Client: The target is a CSD domain-containing protein from unclassified Acidobacteriota, possibly just one domain of it.

Target sequence: MTGIVKKIDAQGFGIIDGADGSKVPFIRSDVMNRHILEPGQKVIFSVRRVKDQAFAENVVVMREQHNW

Starting binder sequence: SPKTPAEWEEAQMQALFILLYNHKKVDRYKRVLKGEASEGHKKLIERAEKLIGEFLDLYAAGKSPKELNAVLKELKAVLRPLKAAVRAAEAAQ

Modelled complex:
């Protein structure tokens, strides 16, 4: 699934606005390609569900560079 | 002390994120101990998984941050002896 980082706090707690309109919580330790996380970054991720609660895993921040 | 609805919801969400951290620990502890876990450690893992489920039921029901944090406290207490076993197993590697 794709989405956009809506927010990330100093504790590494974040929310992704998923392309399907969902709001998916994640933690920084699930971000695979690291670096500084900022709101507005485009991501690809897997959705894990536990008792109907969705979480994002295997989060990859997509680079924007090849259009420039 | 009574707070805004937004502050209440934020406290519930912070508890959920702490639950996520502890859920990841359970996953890692299971992987590290894999088949080597004592019967006592297997029971602690099962209890931790039960507490995660109980937290998520309370969260879905909109229960207070105090109730959610009480479950997290119990979950952390269950995970403490598992952490010691996992660190010992990792050190042997």
């Amino acid at each position: 699934m794709t989405g956009i980082v809506k927010k990330i706090d100093a504790q590494g707690f974040g929310i992704i606005d998923g392309a399907d309109g969902s709001k998916v919580p994640f933690i920084r330790s699930d971000v695979m390609n690291r670096h500084i996380l900022e709101p507005g970054q485009k991501v690809i991720f897997s959705v894990r569900r536990v008792k109907d609660q969705a979480f994002a895993e295997n989060v990859v921040v997509m680079r924007e560079q090849h259009n420039w | 002390s009574p707070k805004t609805p937004a502050e209440w919801e934020e406290a519930q969400m912070q508890a959920l994120f702490i639950l996520l951290y502890n859920h990841k620990k359970v996953d890692r502890y299971k992987r590290v101990l894999k088949g080597e876990a004592s019967e006592g450690h297997k029971k602690l893992i099962e209890r931790a998984e039960k507490l995660i489920g109980e937290f998520l039921d309370l969260y879905a029901a909109g229960k207070s941050p105090k109730e959610l944090n009480a479950v997290l406290k119990e979950l952390k207490a269950v995970l403490r002896p598992l952490k010691a076993a996992v660190r010992a197993a990792e050190a042997a590697q």

Consultant: All structures and changes in binding described here are predicted by computation, not measured.

Client: What does D57E do in the binder's second helix?

Consultant: D57 lies against the target's K51 and forms a salt bridge with it. The replacement is predicted to be neutral, so the starting design remains the template, the best design so far. E57 keeps the bridge, suggesting that either acid can reach this flexible lysine.

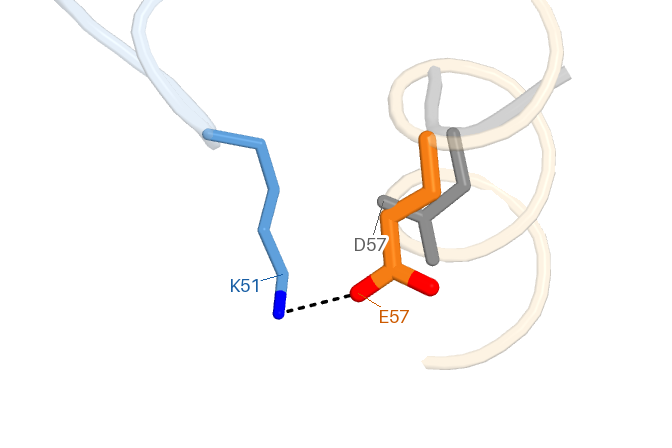
Binder replacement D57E beside target K51, with the old side chain gray, the new one orange and target residues blue. Only one of the repeated predictions is pictured each time, with dashes for its possible hydrogen bonds; some don't hold up in repeat predictions, and the text doesn't count them.

Client: And F17H, in the first helix?

Consultant: F17 rests on the target's F13, G14, I15 and P25. The mutant outperforms by a wide margin in silico and becomes the template. H17 still meets F13 and P25, and adds hydrogen bonds to the backbone of target G14 and F26. Nearby, binder M13 gains contact with I15, while binder Y21 loses contact with F13. Histidine probably suits this spot because its flat ring carries nitrogens that can satisfy exposed backbone groups.

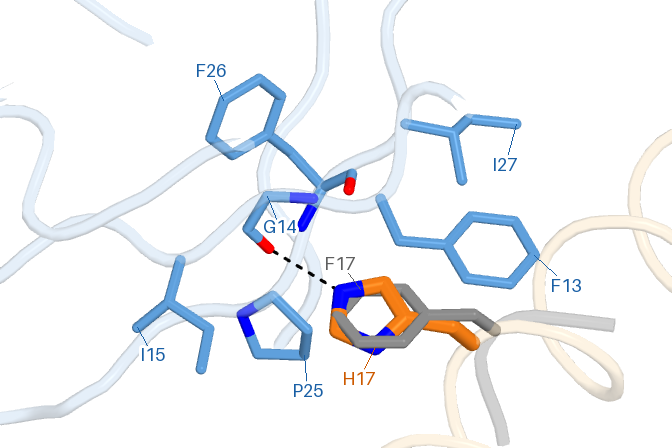
Binder F17H among target F13, G14, I15, P25, F26 and I27.

Client: What about H17I at the same position?

Consultant: H17 has those ring contacts with target F13 and P25, plus the backbone hydrogen bonds. Isoleucine is predicted to be strongly deleterious, and H17 stays. The mutant has no reliable modelled placement on the target. Its side chain offers neither a ring nor hydrogen bonding, which may explain the loss.

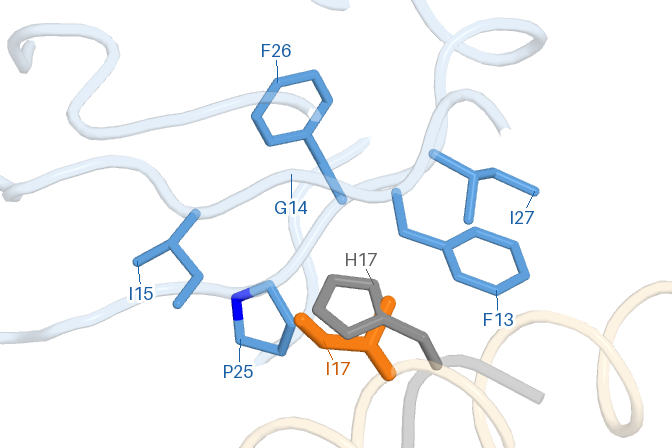
Binder H17I with target F13, G14, I15, P25, F26 and I27.

Client: How does I18K fare, one residue along?

Consultant: I18 leans on the target's F13. Lysine is predicted to diminish binding sharply and is not kept. K18 still touches F13, so the contacts alone don't explain this. A compact hydrophobic group may cover that ring better than a flexible, charged one.

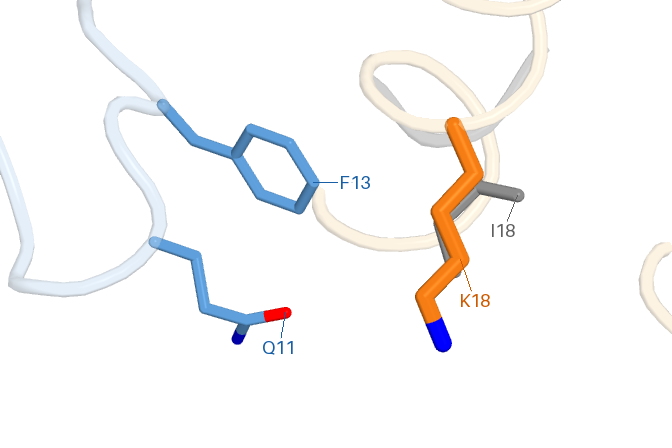
Binder I18K near target Q11 and F13.

Client: What happens with L20I?

Consultant: L20, in the first helix, nestles against the target's F26, I27 and F55. The replacement is predicted to be very harmful, so leucine stays. No dependable bound arrangement emerges. Isoleucine is the same size but branches next to the backbone, which could spoil the fit and is less favorable in a helix.

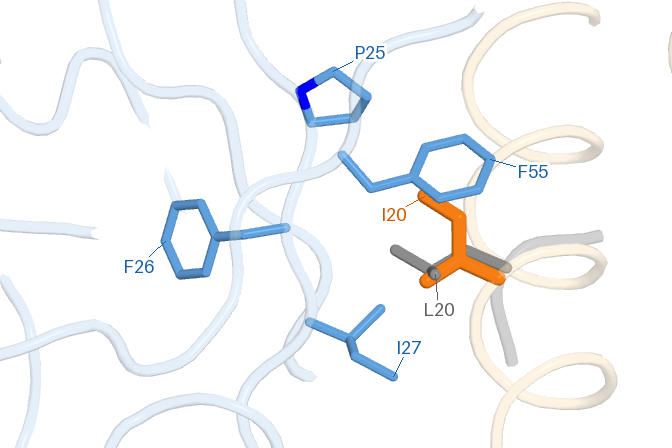
Binder L20I with target P25, F26, I27 and F55.

Client: And L56Y, in the second helix?

Consultant: L56 sits against the target's V50, K51 and Q53. This mutant underperforms badly in silico and is dropped. Y56 keeps those neighbors, while binder Y59 gains contact with target Q53 and binder H23 stops nestling against target R48. The bulkier ring may shift how the helices sit.

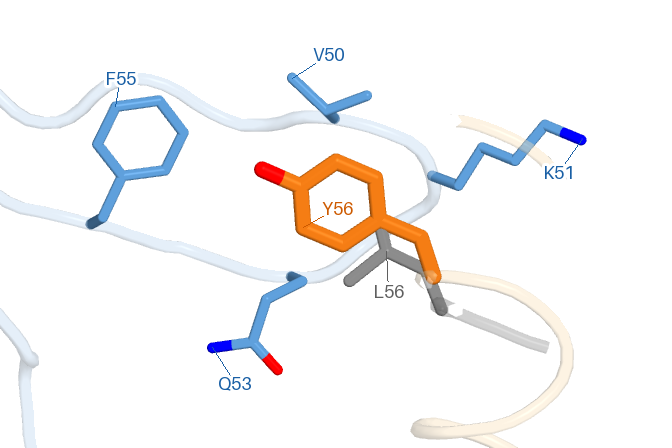
Binder L56Y beside target V50, K51, Q53 and F55.

Client: What does G53W do?

Consultant: The binder's G53, also in the second helix, only grazes target K51. Tryptophan is predicted to diminish binding greatly, and glycine is retained. The mutant's position on the target is uncertain. Glycine plausibly allows a close approach that a large side chain would block.

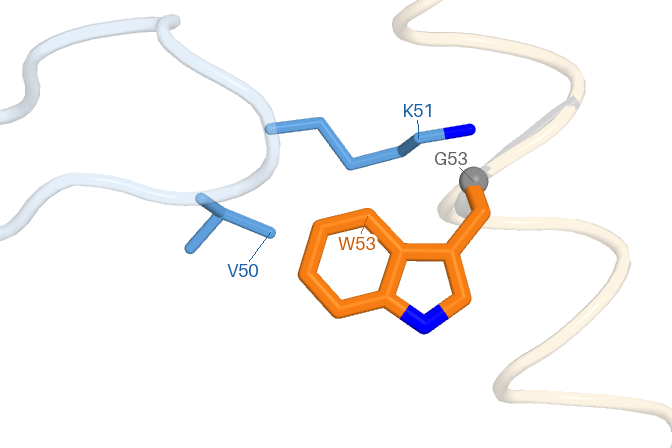
Binder G53W, overlaid on the template's pose, with target V50 and K51.

Client: How about L56E?

Consultant: L56 contacts the target's V50, K51 and Q53. Glutamate is predicted to be highly deleterious, leaving the template unchanged. No trustworthy complex is modelled, despite the positive K51 nearby. Taken with the tyrosine result, this suggests a need for a medium-sized, nonpolar side chain beside V50.

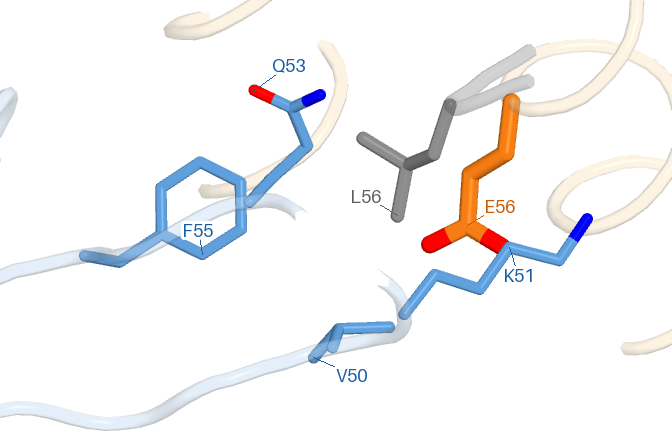
Binder L56E beside target V50, K51, Q53 and F55.

Client: And L20V?

Consultant: L20 covers the hydrophobic patch of target F26, I27 and F55. Valine underperforms severely in silico and is not adopted. Again the binder cannot be placed with confidence. Valine shares isoleucine's early branch and is shorter, so leucine's shape seems to matter beyond its hydrophobicity.

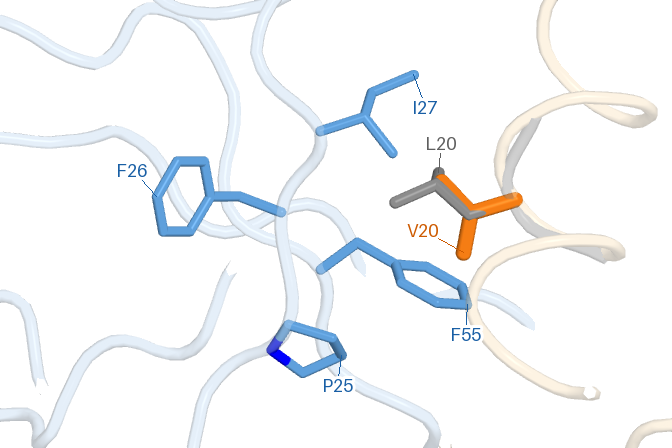
Binder L20V, overlaid on the template's pose, with target P25, F26, I27 and F55.

Client: What is the effect of L16S?

Consultant: L16, a helical turn before L20, lies against the target's Q53 and F55. Serine is predicted to be very harmful, so L16 remains. The prediction settles on no clear binding mode. A small polar side chain would probably leave part of the F55 ring uncovered.

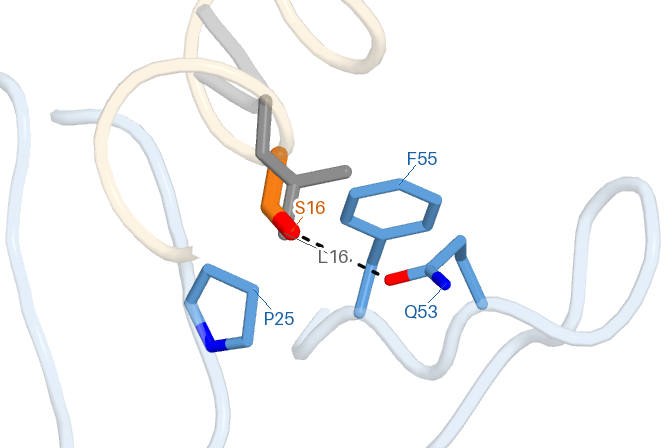
Binder L16S near target P25, Q53 and F55.

Client: What about K24I?

Consultant: K24, in the first helix, forms salt bridges with the target's D30 and E57, although it is also near the target's positive R48. A large drop in binding is predicted, and lysine stays. The mutant's docking is unresolved. Isoleucine cannot pair with either acid, which likely outweighs any relief from repulsion by R48.

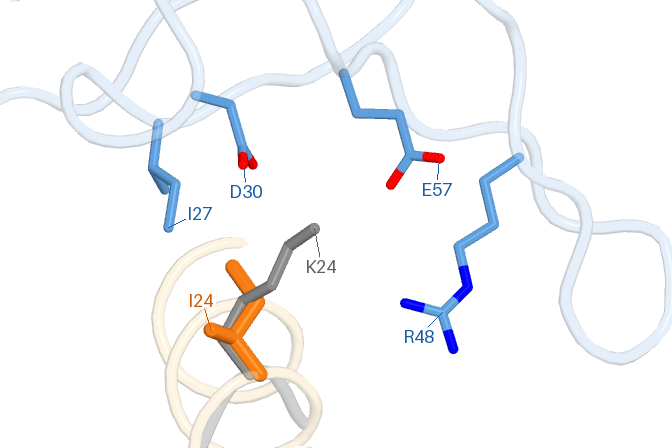
Binder K24I, overlaid on the template's pose, with target I27, D30, R48 and E57.

Client: How does Y59R turn out?

Consultant: Y59, in the second helix, just brushes the target's Q53. Arginine is predicted to boost binding, and joins H17 in the template. R59 makes a hydrogen bond to Q53. Its long, flexible side chain apparently turns a glancing contact into a specific one.

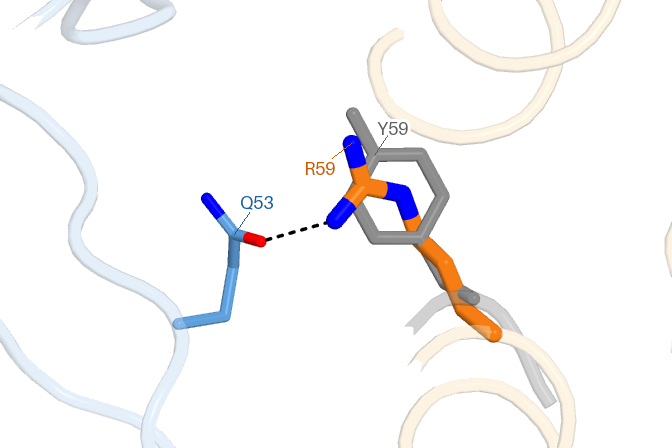
Binder Y59R beside target Q53.

Client: And M13V?

Consultant: The binder's M13, in the first helix, rests against target I15. The replacement is predicted to be deleterious, so methionine is kept. V13 hardly reaches I15, although binder H17 now touches that residue. Methionine's extra length probably lets it cover this hydrophobic spot.

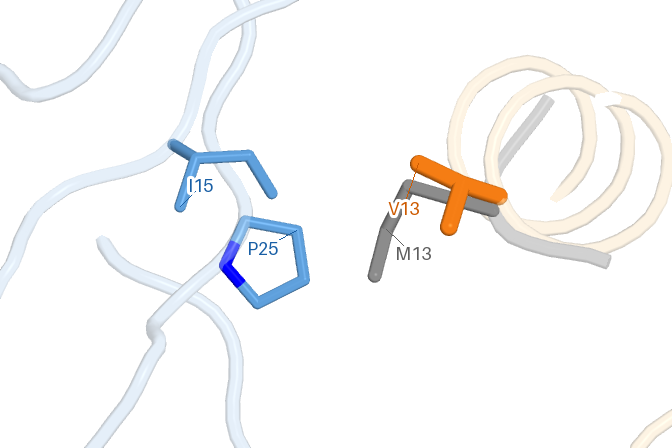
Binder M13V near target I15 and P25.

Client: What does H23F do?

Consultant: H23, in the first helix, lies against the target's R48 and V50 and hydrogen bonds to R48. Phenylalanine is predicted to be beneficial and enters the template. F23 keeps both neighbors without the hydrogen bond, and binder K24 now also presses against target D30. A nonpolar ring likely suits valine and arginine's long side chain well enough to repay the lost bond.

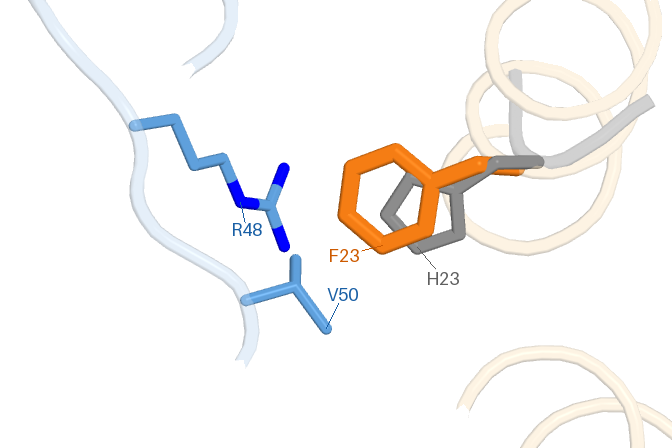
Binder H23F with target R48 and V50.

Client: What about D27E?

Consultant: D27, further along that helix, forms a salt bridge with target R48 and sits near the like charge of target E57. The longer acid is predicted to be harmless but no real gain, so D27 stays. E27 keeps both the attraction and the repulsion, which probably leaves the balance unchanged.

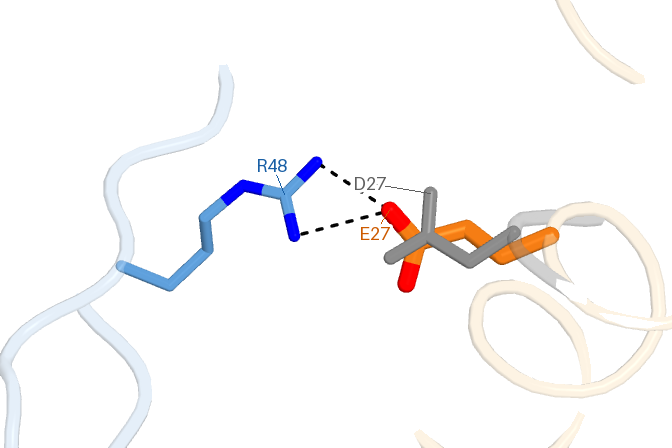
Binder D27E beside target R48.

Client: And K24Y?

Consultant: K24 now presses against target D30 and bridges to both D30 and E57, with R48 close by. Tyrosine underperforms in silico and is not carried forward. Y24 touches and hydrogen bonds to target E57, but the salt bridges are gone. Elsewhere, target K51 trades close contact with binder D57 for binder L56, and binder D27 is no longer near E57. As with isoleucine, the missing positive charge is the likely cost.

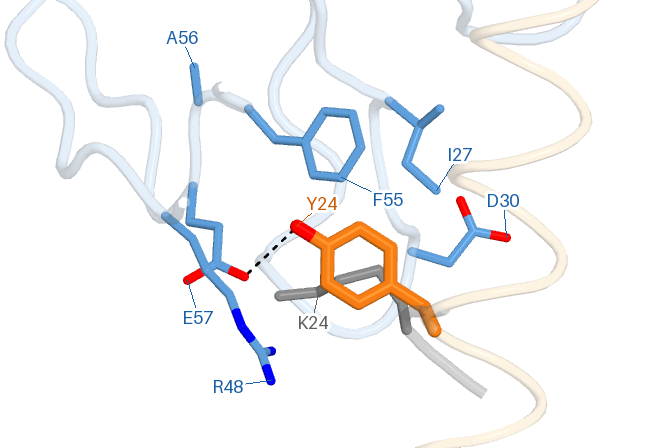
Binder K24Y among target I27, D30, R48, F55, A56 and E57.

Client: How does Y21F compare?

Consultant: In the current template, Y21 of the first helix only skims the target's I27. Removing its hydroxyl is predicted to be neutral, and the template keeps tyrosine. F21 touches I27 just as lightly. In the starting design Y21 hydrogen bonded to the backbone of target Q11, but that bond is absent from the template, so the hydroxyl seems to contribute little.

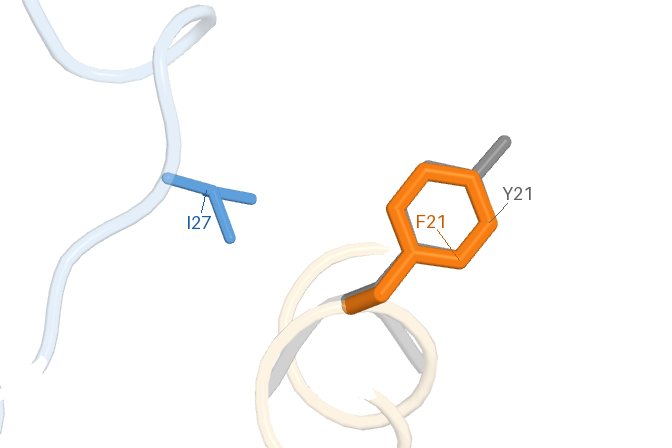
Binder Y21F near target I27.

Client: Which design is best overall?

Consultant: The one carrying F17H, Y59R and H23F. It far outperforms the starting design in silico, and its interface is predicted with confidence.

Final binder sequence: SPKTPAEWEEAQMQALHILLYNFKKVDRYKRVLKGEASEGHKKLIERAEKLIGEFLDLRAAGKSPKELNAVLKELKAVLRPLKAAVRAAEAAQ

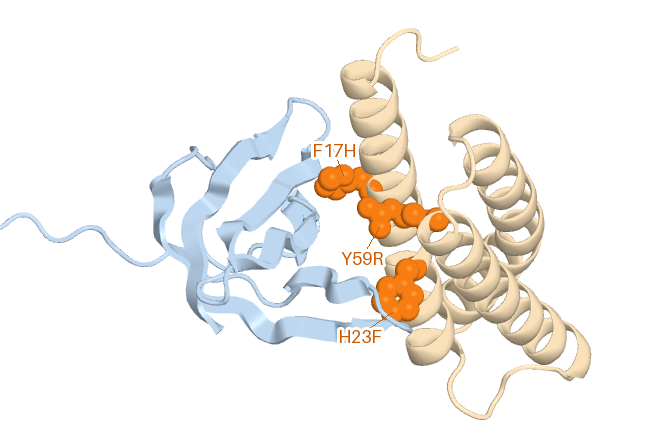
The whole final complex, with the target pale blue, the binder pale orange and side chains that differ from the start as orange spheres.

Client: What does this target want from a binder?

Consultant: The predictions favor a first helix that covers the target's exposed hydrophobic residues with well-fitted side chains: leucines at 16 and 20 against F55, isoleucine at 18 against F13, and methionine at 13 reaching I15. They favor histidine at 17, where a ring can also hydrogen bond to the backbone at target G14, and phenylalanine at 23 against R48 and V50.

Around that core they favor complementary charges: lysine at 24 for the target's D30 and E57, and acids at binder positions 27 and 57 for R48 and K51, with either aspartate or glutamate serving. In the second helix they favor glycine at 53, whose backbone hydrogen bonds to target K51 in the final model, leucine at 56 beside V50, and arginine at 59 for target Q53. Position 21 accepts tyrosine or phenylalanine.

They disfavor side chains that branch next to the backbone at 13, 17 and 20, a small polar residue at 16, charge at 18 or 56, extra bulk at 53 or 56, and loss of the positive charge at 24.